Mutating a minibinder against Steinernema dihydrofolate reductase

The target is dihydrofolate reductase from Steinernema: MRPPLRMNLIVAMDAKNGIGRDNEIPWRLPKEVATFARLTKTTSNGNLVNVVLMGRKCWDSIPEKFKPLKGRINVVLSRKMPQQKTENLIVCSSFESAVELLESEEFRPRIDTIWNIGGREVYECGLRSPLMHKLVVTRVQGDFDAHVRFPEVEWKTYKKNDDFDGTYVEENGIKYHYECYTKAV

The starting binder is: SNVSWFNILFWLLVIAYDIGDDAIRETLSPIKDEKKRKKAYEKAMKILDKKHDEFVEKVKDAKDQKVVDKKIEELEKEVIKEAEKIAKEN

Modelled complex:
Amino acid sequence: MRPPLRMNLIVAMDAKNGIGRDNEIPWRLPKEVATFARLTKTTSNGNLVNVVLMGRKCWDSIPEKFKPLKGRINVVLSRKMPQQKTENLIVCSSFESAVELLESEEFRPRIDTIWNIGGREVYECGLRSPLMHKLVVTRVQGDFDAHVRFPEVEWKTYKKNDDFDGTYVEENGIKYHYECYTKAV
Amino acid sequence: SNVSWFNILFWLLVIAYDIGDDAIRETLSPIKDEKKRKKAYEKAMKILDKKHDEFVEKVKDAKDQKVVDKKIEELEKEVIKEAEKIAKEN
């Protein structure tokens, strides 16, 4: 029997839980980006691959020549895009249909972890899902006047863990640190 | 929609890591003993992590994708060289 499929959310947010402004990330943190790359691609077993789950706006931000992201199954949630299913790119109209497909015998045996990379609506779906496992948060100090905020989290259902040592990093005059929360209930 | 340079740079940093990982896997693929290959891969990936951090420092202020693309090529070559060295040790 294989372990149950699990979803982690990965997000950087400012002091007011802001995640975006005018269709872009409001800060420039290259080392934080390197951590994102490392976490979303690394698997516990070299024979497995991770999923990156994203909304249409996130997909549109990837330069065309690099779509889909290599070494990962890309899942895009969009009601407007033509539906699609290939080995490494899936376009679904709903979170539920995407999960159903990922749980199928066609995909489930290949998958280590689902990494939900947003935006807001996709994060909301993830937070409500029984697949919800870990929330990996970059806490960015300051207020960046974001127009999009991370959804409200019922923190009582999570336990903060020690996957990250809490050390602050500074890049481009901006301080941040990592936190990780595991769904308890 | 309009894609800003910083969003492009974000993905270039992600892709650089992917290219390094792929280069390691290809370089180590001739190692037939799976246990030895796994140990070599883990060692090479620690080197990639360090080299990628250095790469990020070199490109964090770049304004031109051609500059970043050239640094990605340099990263890939450095990682292949280190992976080849590791493969010879095993």

No experiment stands behind these structures or binding outcomes; all are computed predictions.

1. So here's the deal with the S1N variant: it is predicted to bind about as well as the starting design, our first parent. Serine and asparagine both just graze target Asp60 from the binder's N-terminal loop. Binder Val3 picks up a contact with Asp60, to no clear benefit, and the parent stays.

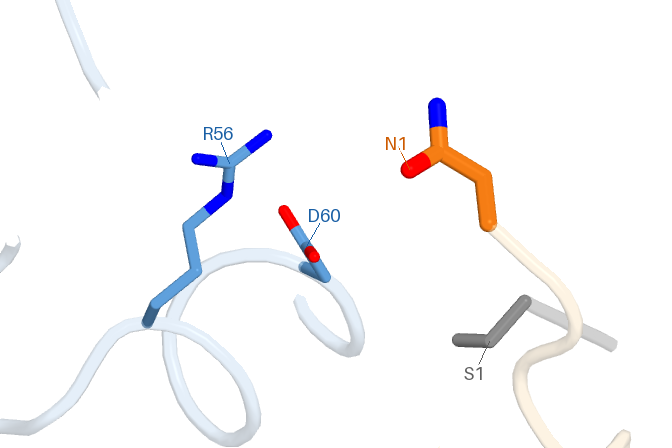
S1N beside target Arg56 and Asp60, with the old side chain gray, the new one orange and target residues blue. Here and below, any dashes link polar atoms that lie close in one sampled model; the description keeps to bonds found in a majority of the models.

2. Variant W11K gives a large loss of predicted affinity. In the parent, Trp11 on helix 1 nestles among target Phe36, Ser61, Ile62, Pro63 and Leu69 and hydrogen bonds to Ser61. With lysine, the binder cannot be placed reliably. A flexible, charged chain is probably a poor substitute for a broad ring in this mostly nonpolar pocket, and Trp11 is kept.

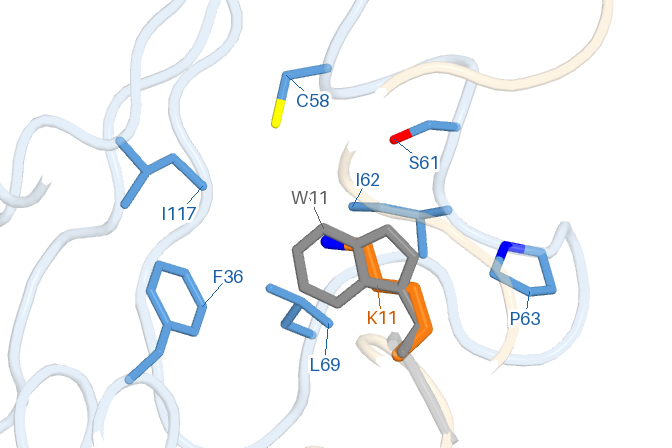
W11K laid onto the parent's pose, among target Phe36, Cys58, Ser61, Ile62, Pro63, Leu69 and Ile117.

3. Our model suggests that F10M makes little difference to recognition of the target. Phe10 on helix 1 lies against target Ile25, Val33 and Phe36, whereas methionine reaches only Val33, and binder Leu13 loses its own contact with that valine. The thinner packing carries no evident cost, which the contacts don't explain. The parent keeps Phe10.

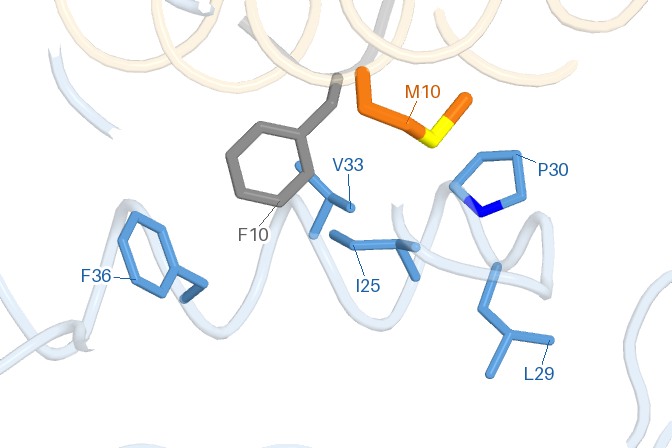
F10M with target Ile25, Leu29, Pro30, Val33 and Phe36.

4. The S1H+W11I+I15L mutations severely compromise predicted affinity. No dependable complex emerges, so only the old contacts can guide us: binder Ser1 skims target Asp60, Trp11 fills its pocket, and Ile15 on helix 1 rests on target Phe66. W11I is the likeliest culprit, since isoleucine is smaller and has no side-chain hydrogen bond donor, but it isn't tested alone. All three are dropped.

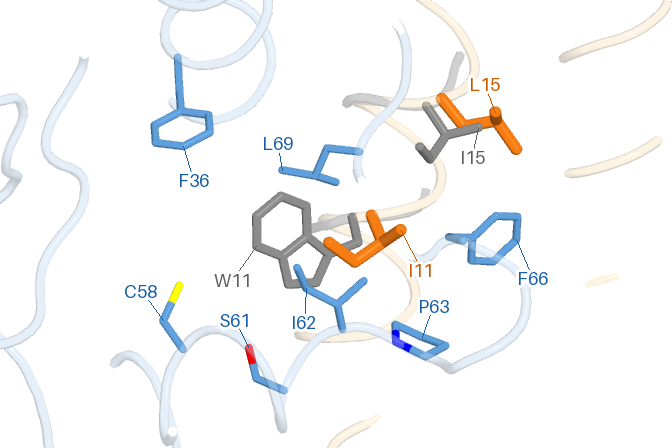
W11I and I15L with target Phe36, Cys58, Ser61, Ile62, Pro63, Phe66 and Leu69.

5. The F10I+D22R+Q65V variant is expected to bind less tightly than the parent. On helix 1, Ile10 touches only target Val33, and Arg22 gives up the aspartate's salt bridge to target Lys41. On helix 3, Val65 loses the glutamine's faint contact with target Lys65 and Phe66. Since F10M sheds similar packing harmlessly, the charge reversal is a reasonable suspect, though branched isoleucine may also fit poorly. The parent stands.

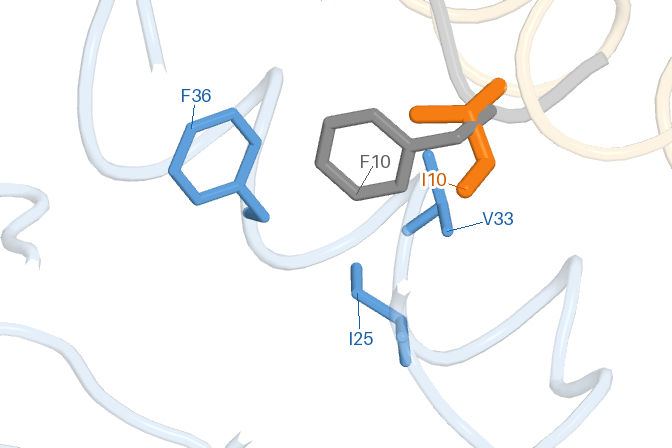
F10I with target Ile25, Val33 and Phe36.

6. The thing to know about W11E is that it greatly weakens the modelled interaction. Again there is no trustworthy bound structure. Glutamate would bring a negative charge to where the binder's tryptophan meets target Phe36, Ile62 and Leu69. With both charges faring badly, the pocket seems to need nonpolar bulk, and Trp11 stays.

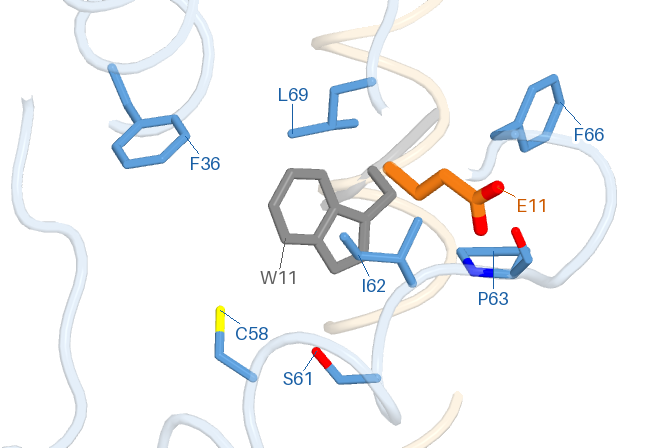
W11E laid onto the parent's pose, among target Phe36, Cys58, Ser61, Ile62, Pro63, Phe66 and Leu69.

7. Here's the deal with K63Y: predicted binding is about the same. Neither lysine nor tyrosine at this binder loop position makes lasting contact with the target, so the ring presumably has nothing to grip. The mutation isn't carried forward.

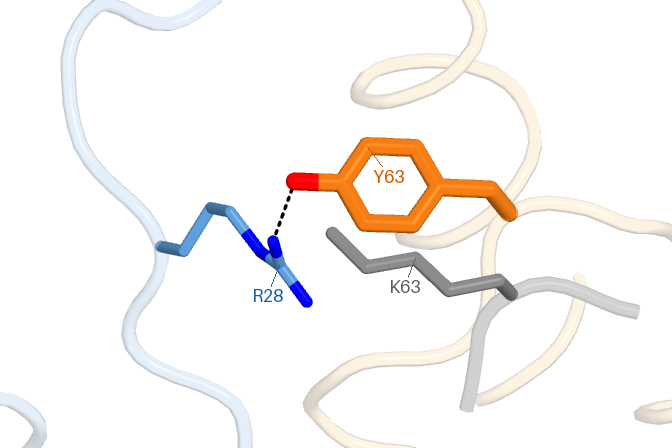
K63Y with target Arg28.

8. Variant D49W comes out level with the parent in predicted affinity. Asp49 on helix 2 forms a salt bridge with target Arg38, while tryptophan simply leans against that arginine. The binder also shifts: its Asn7 hydrogen bonds to the target's Ser61 backbone, its Trp11 reaches target Phe66, and its Tyr17 hydrogen bonds to target Thr42. These gains may offset the lost charge pair. Asp49 remains.

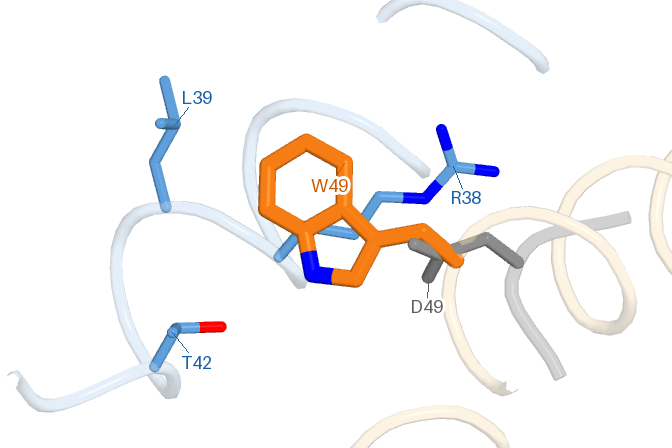
D49W with target Arg38, Leu39 and Thr42.

9. Our model suggests that V14L+D18Q+R25Q, all on helix 1, strongly hinders recognition. Leu14 meets target Phe36 and Ala37 just as valine does, and Gln25 loses only a glancing contact with target Gly46. The larger change is at binder Asp18, whose salt bridges to target Lys41 and Arg72 vanish along with a backbone hydrogen bond to Lys41. Glutamine still touches Lys41 and hydrogen bonds to Arg72. Lost charge pairing is a plausible cause, although crowding by leucine can't be excluded. None is kept.

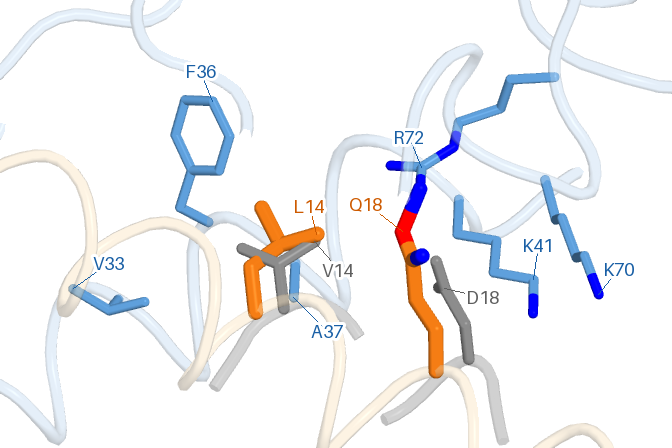
V14L and D18Q with target Val33, Phe36, Ala37, Lys41, Lys70 and Arg72.

10. The L13V mutation boosts predicted affinity. Leucine at this helix 1 position contacts target Pro30 and Val33, while valine sits against Val33 and Ala34. The shorter side chain may fit more snugly against the target helix, and the gain comes even though binder Asp22 loses its salt bridge to target Lys41. This variant becomes the parent.

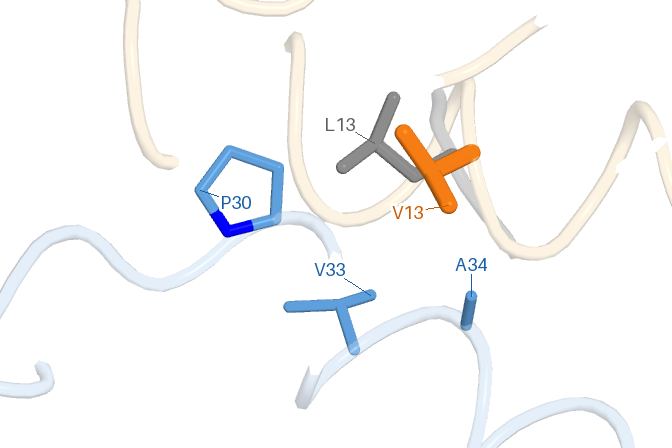
L13V with target Pro30, Val33 and Ala34.

11. The V56Y variant is expected to bind far more tightly than the parent. Val56 on helix 2 touches target Pro30 and Lys31, and tyrosine touches only Pro30. Elsewhere, binder Val3 gains contact with target Ser61, binder Phe6 meets target Glu24, and binder Asn7 hydrogen bonds to the target's Asn23 backbone. In exchange, binder Trp11 loses its hydrogen bond to the Ser61 backbone, and binder Val13 and Tyr17 release target Ala34 and Arg38, respectively. Aromatic rings pair well with proline, which may help, but these mixed changes don't fully explain so large a gain. Tyr56 joins Val13 in the parent.

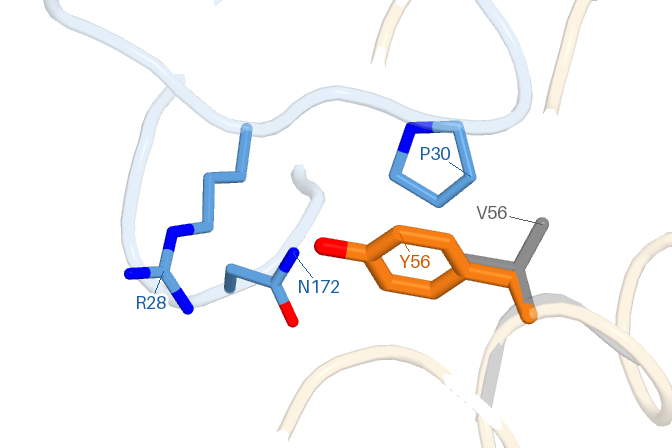
V56Y with target Arg28, Pro30 and Asn172, the old binder laid onto the new pose.

12. The thing to know about F6A+F10W+D69E is that it strengthens the modelled interaction. On helix 1, Ala6 keeps contact with target Glu24 but gives up Arg28, while Trp10 retains target Ile25, Val33 and Phe36 and extends to Arg21. On helix 3, Glu69 preserves the salt bridge to target Lys65 and adds packing against Phe66. Binder Asn7 also gains target Ile25, and binder Trp11 loses target Cys58. The larger ring at position 10 may cover the nonpolar patch better, but this variant can't apportion credit. All three enter the parent.

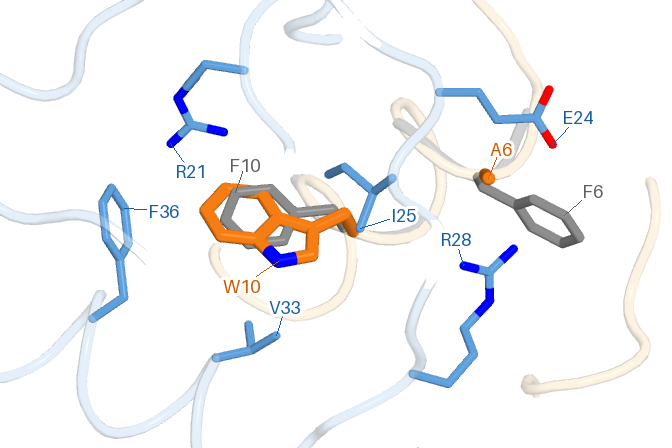
F10W and F6A with target Arg21, Glu24, Ile25, Arg28, Val33 and Phe36.

13. So here's the deal with S4H+W10Y+I15E: it is predicted to bind much worse. In the parent, loop residue Ser4 touches target Glu24, Trp10 spans its patch, and Ile15 lies on target Phe66. The variant has no reliable docked arrangement to compare. A charge beside Phe66 could be costly, as could a smaller ring at position 10, but the effects can't be separated. The parent is unchanged.

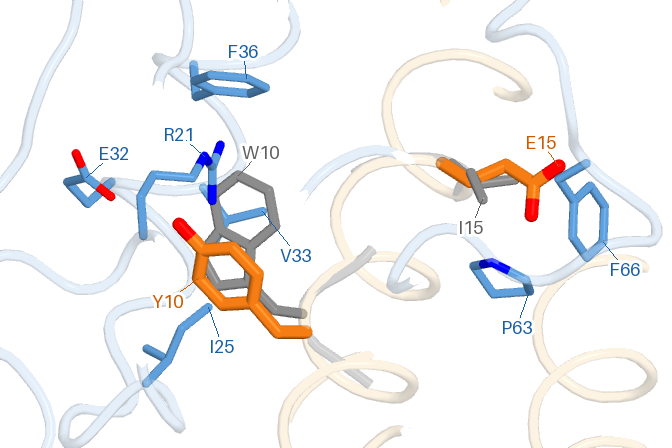
W10Y and I15E laid onto the parent's pose, with target Arg21, Ile25, Glu32, Val33, Phe36, Pro63 and Phe66.

14. Variant E69D leaves predicted affinity about where it is. Aspartate keeps the salt bridge to target Lys65 and loses the contact with target Phe66, so that extra packing seems to matter little. This reversion also points to F6A, F10W or both as the source of the gain in variant 12. The parent retains Glu69.

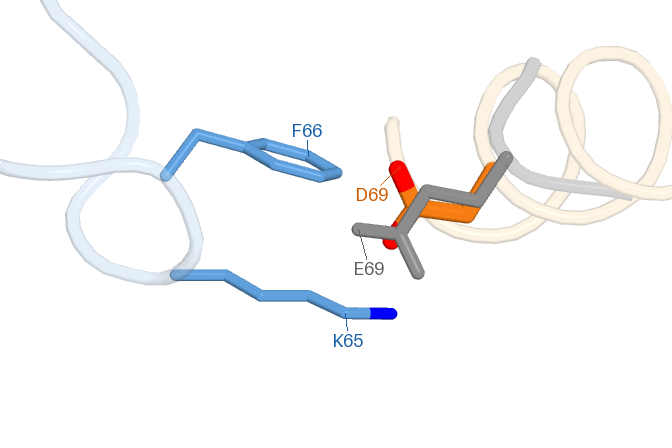
E69D with target Lys65 and Phe66.

15. Our model suggests that V3L+Y17F+Q65Y badly hinders recognition. In the binder's N-terminal loop, Leu3 loses valine's hold on target Asp60 and Ser61. Phe17 on helix 1 keeps target Ala34 and Ala37 and adds Arg38, and Tyr65 on helix 3 settles on target Pro63, which glutamine only brushes. Meanwhile binder Asn7, Trp11 and Val14 lose contact with target Ile25, Ile117 and Ala37, respectively. Helix 1 may be seated less well, though no single mutation can be blamed. All are dropped.

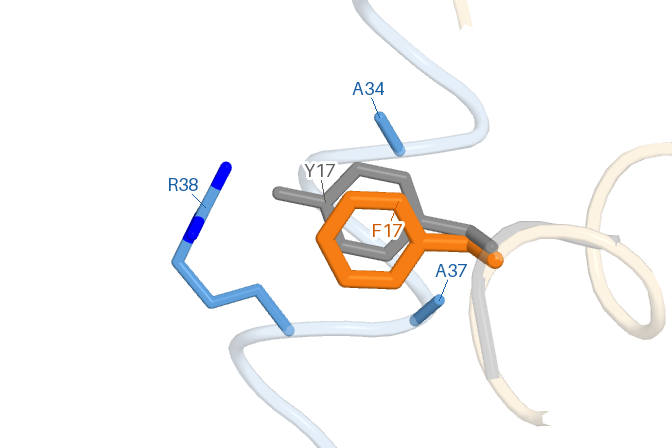
Y17F with target Ala34, Ala37 and Arg38.

16. The I8V mutation spares predicted affinity. Either side chain on helix 1 only skirts target Ser61 and Pro63, so one carbon less probably matters little. Binder Trp11 regains contact with target Cys58 without a clear benefit, and the parent stays.

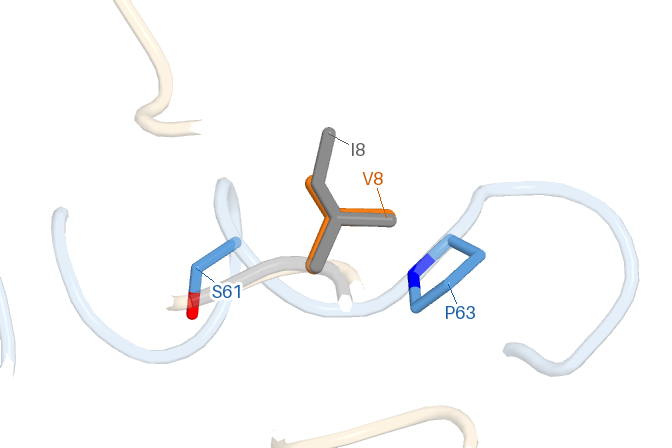
I8V with target Ser61 and Pro63.

The best design overall is variant 12, which carries F6A+F10W+L13V+V56Y+D69E. It is predicted to bind far better than the start, with a confidently modelled interface.

Its sequence is: SNVSWANILWWLVVIAYDIGDDAIRETLSPIKDEKKRKKAYEKAMKILDKKHDEFYEKVKDAKDQKVVEKKIEELEKEVIKEAEKIAKEN

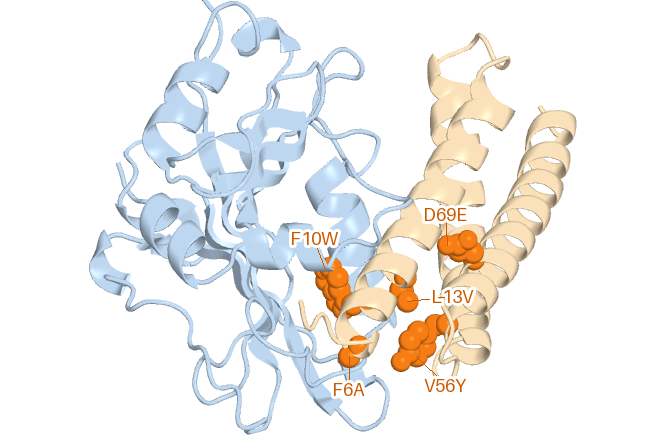
The whole final complex, with the target pale blue, the binder pale orange and side chains that differ from the start as orange spheres.

For this target, the predictions favor a nonpolar face on binder helix 1 built around two large aromatics. Trp11 fills the pocket lined by target Phe36, Ile62, Pro63, Leu69 and Ile117 and hydrogen bonds to Ser61. Trp10 covers target Arg21, Ile25, Val33 and Phe36, though its apparent benefit is seen only alongside a small Ala6. Around them, the favored design has compact valines at 13 and 14 against the target helix, nonpolar Ile15 on target Phe66, and a tyrosine at 56 against target Arg28 and Pro30.

At the rim, the predictions favor acids facing the target's basic residues: binder Asp18 with Arg72, Asp21 and Asp22 with Lys41 (the Asp22 bridge is present again in the final model), Asp53 with Lys31, and either acid at 69 with Lys65. They argue most clearly against replacing Trp11. On the weaker evidence of combined mutations, they also discourage removing the acids at 18 and 22, putting a charge at 15, or changing 3, 17 and 65 together. The single mutations tried at binder positions 1, 8, 49 and 63 offer no predicted gain.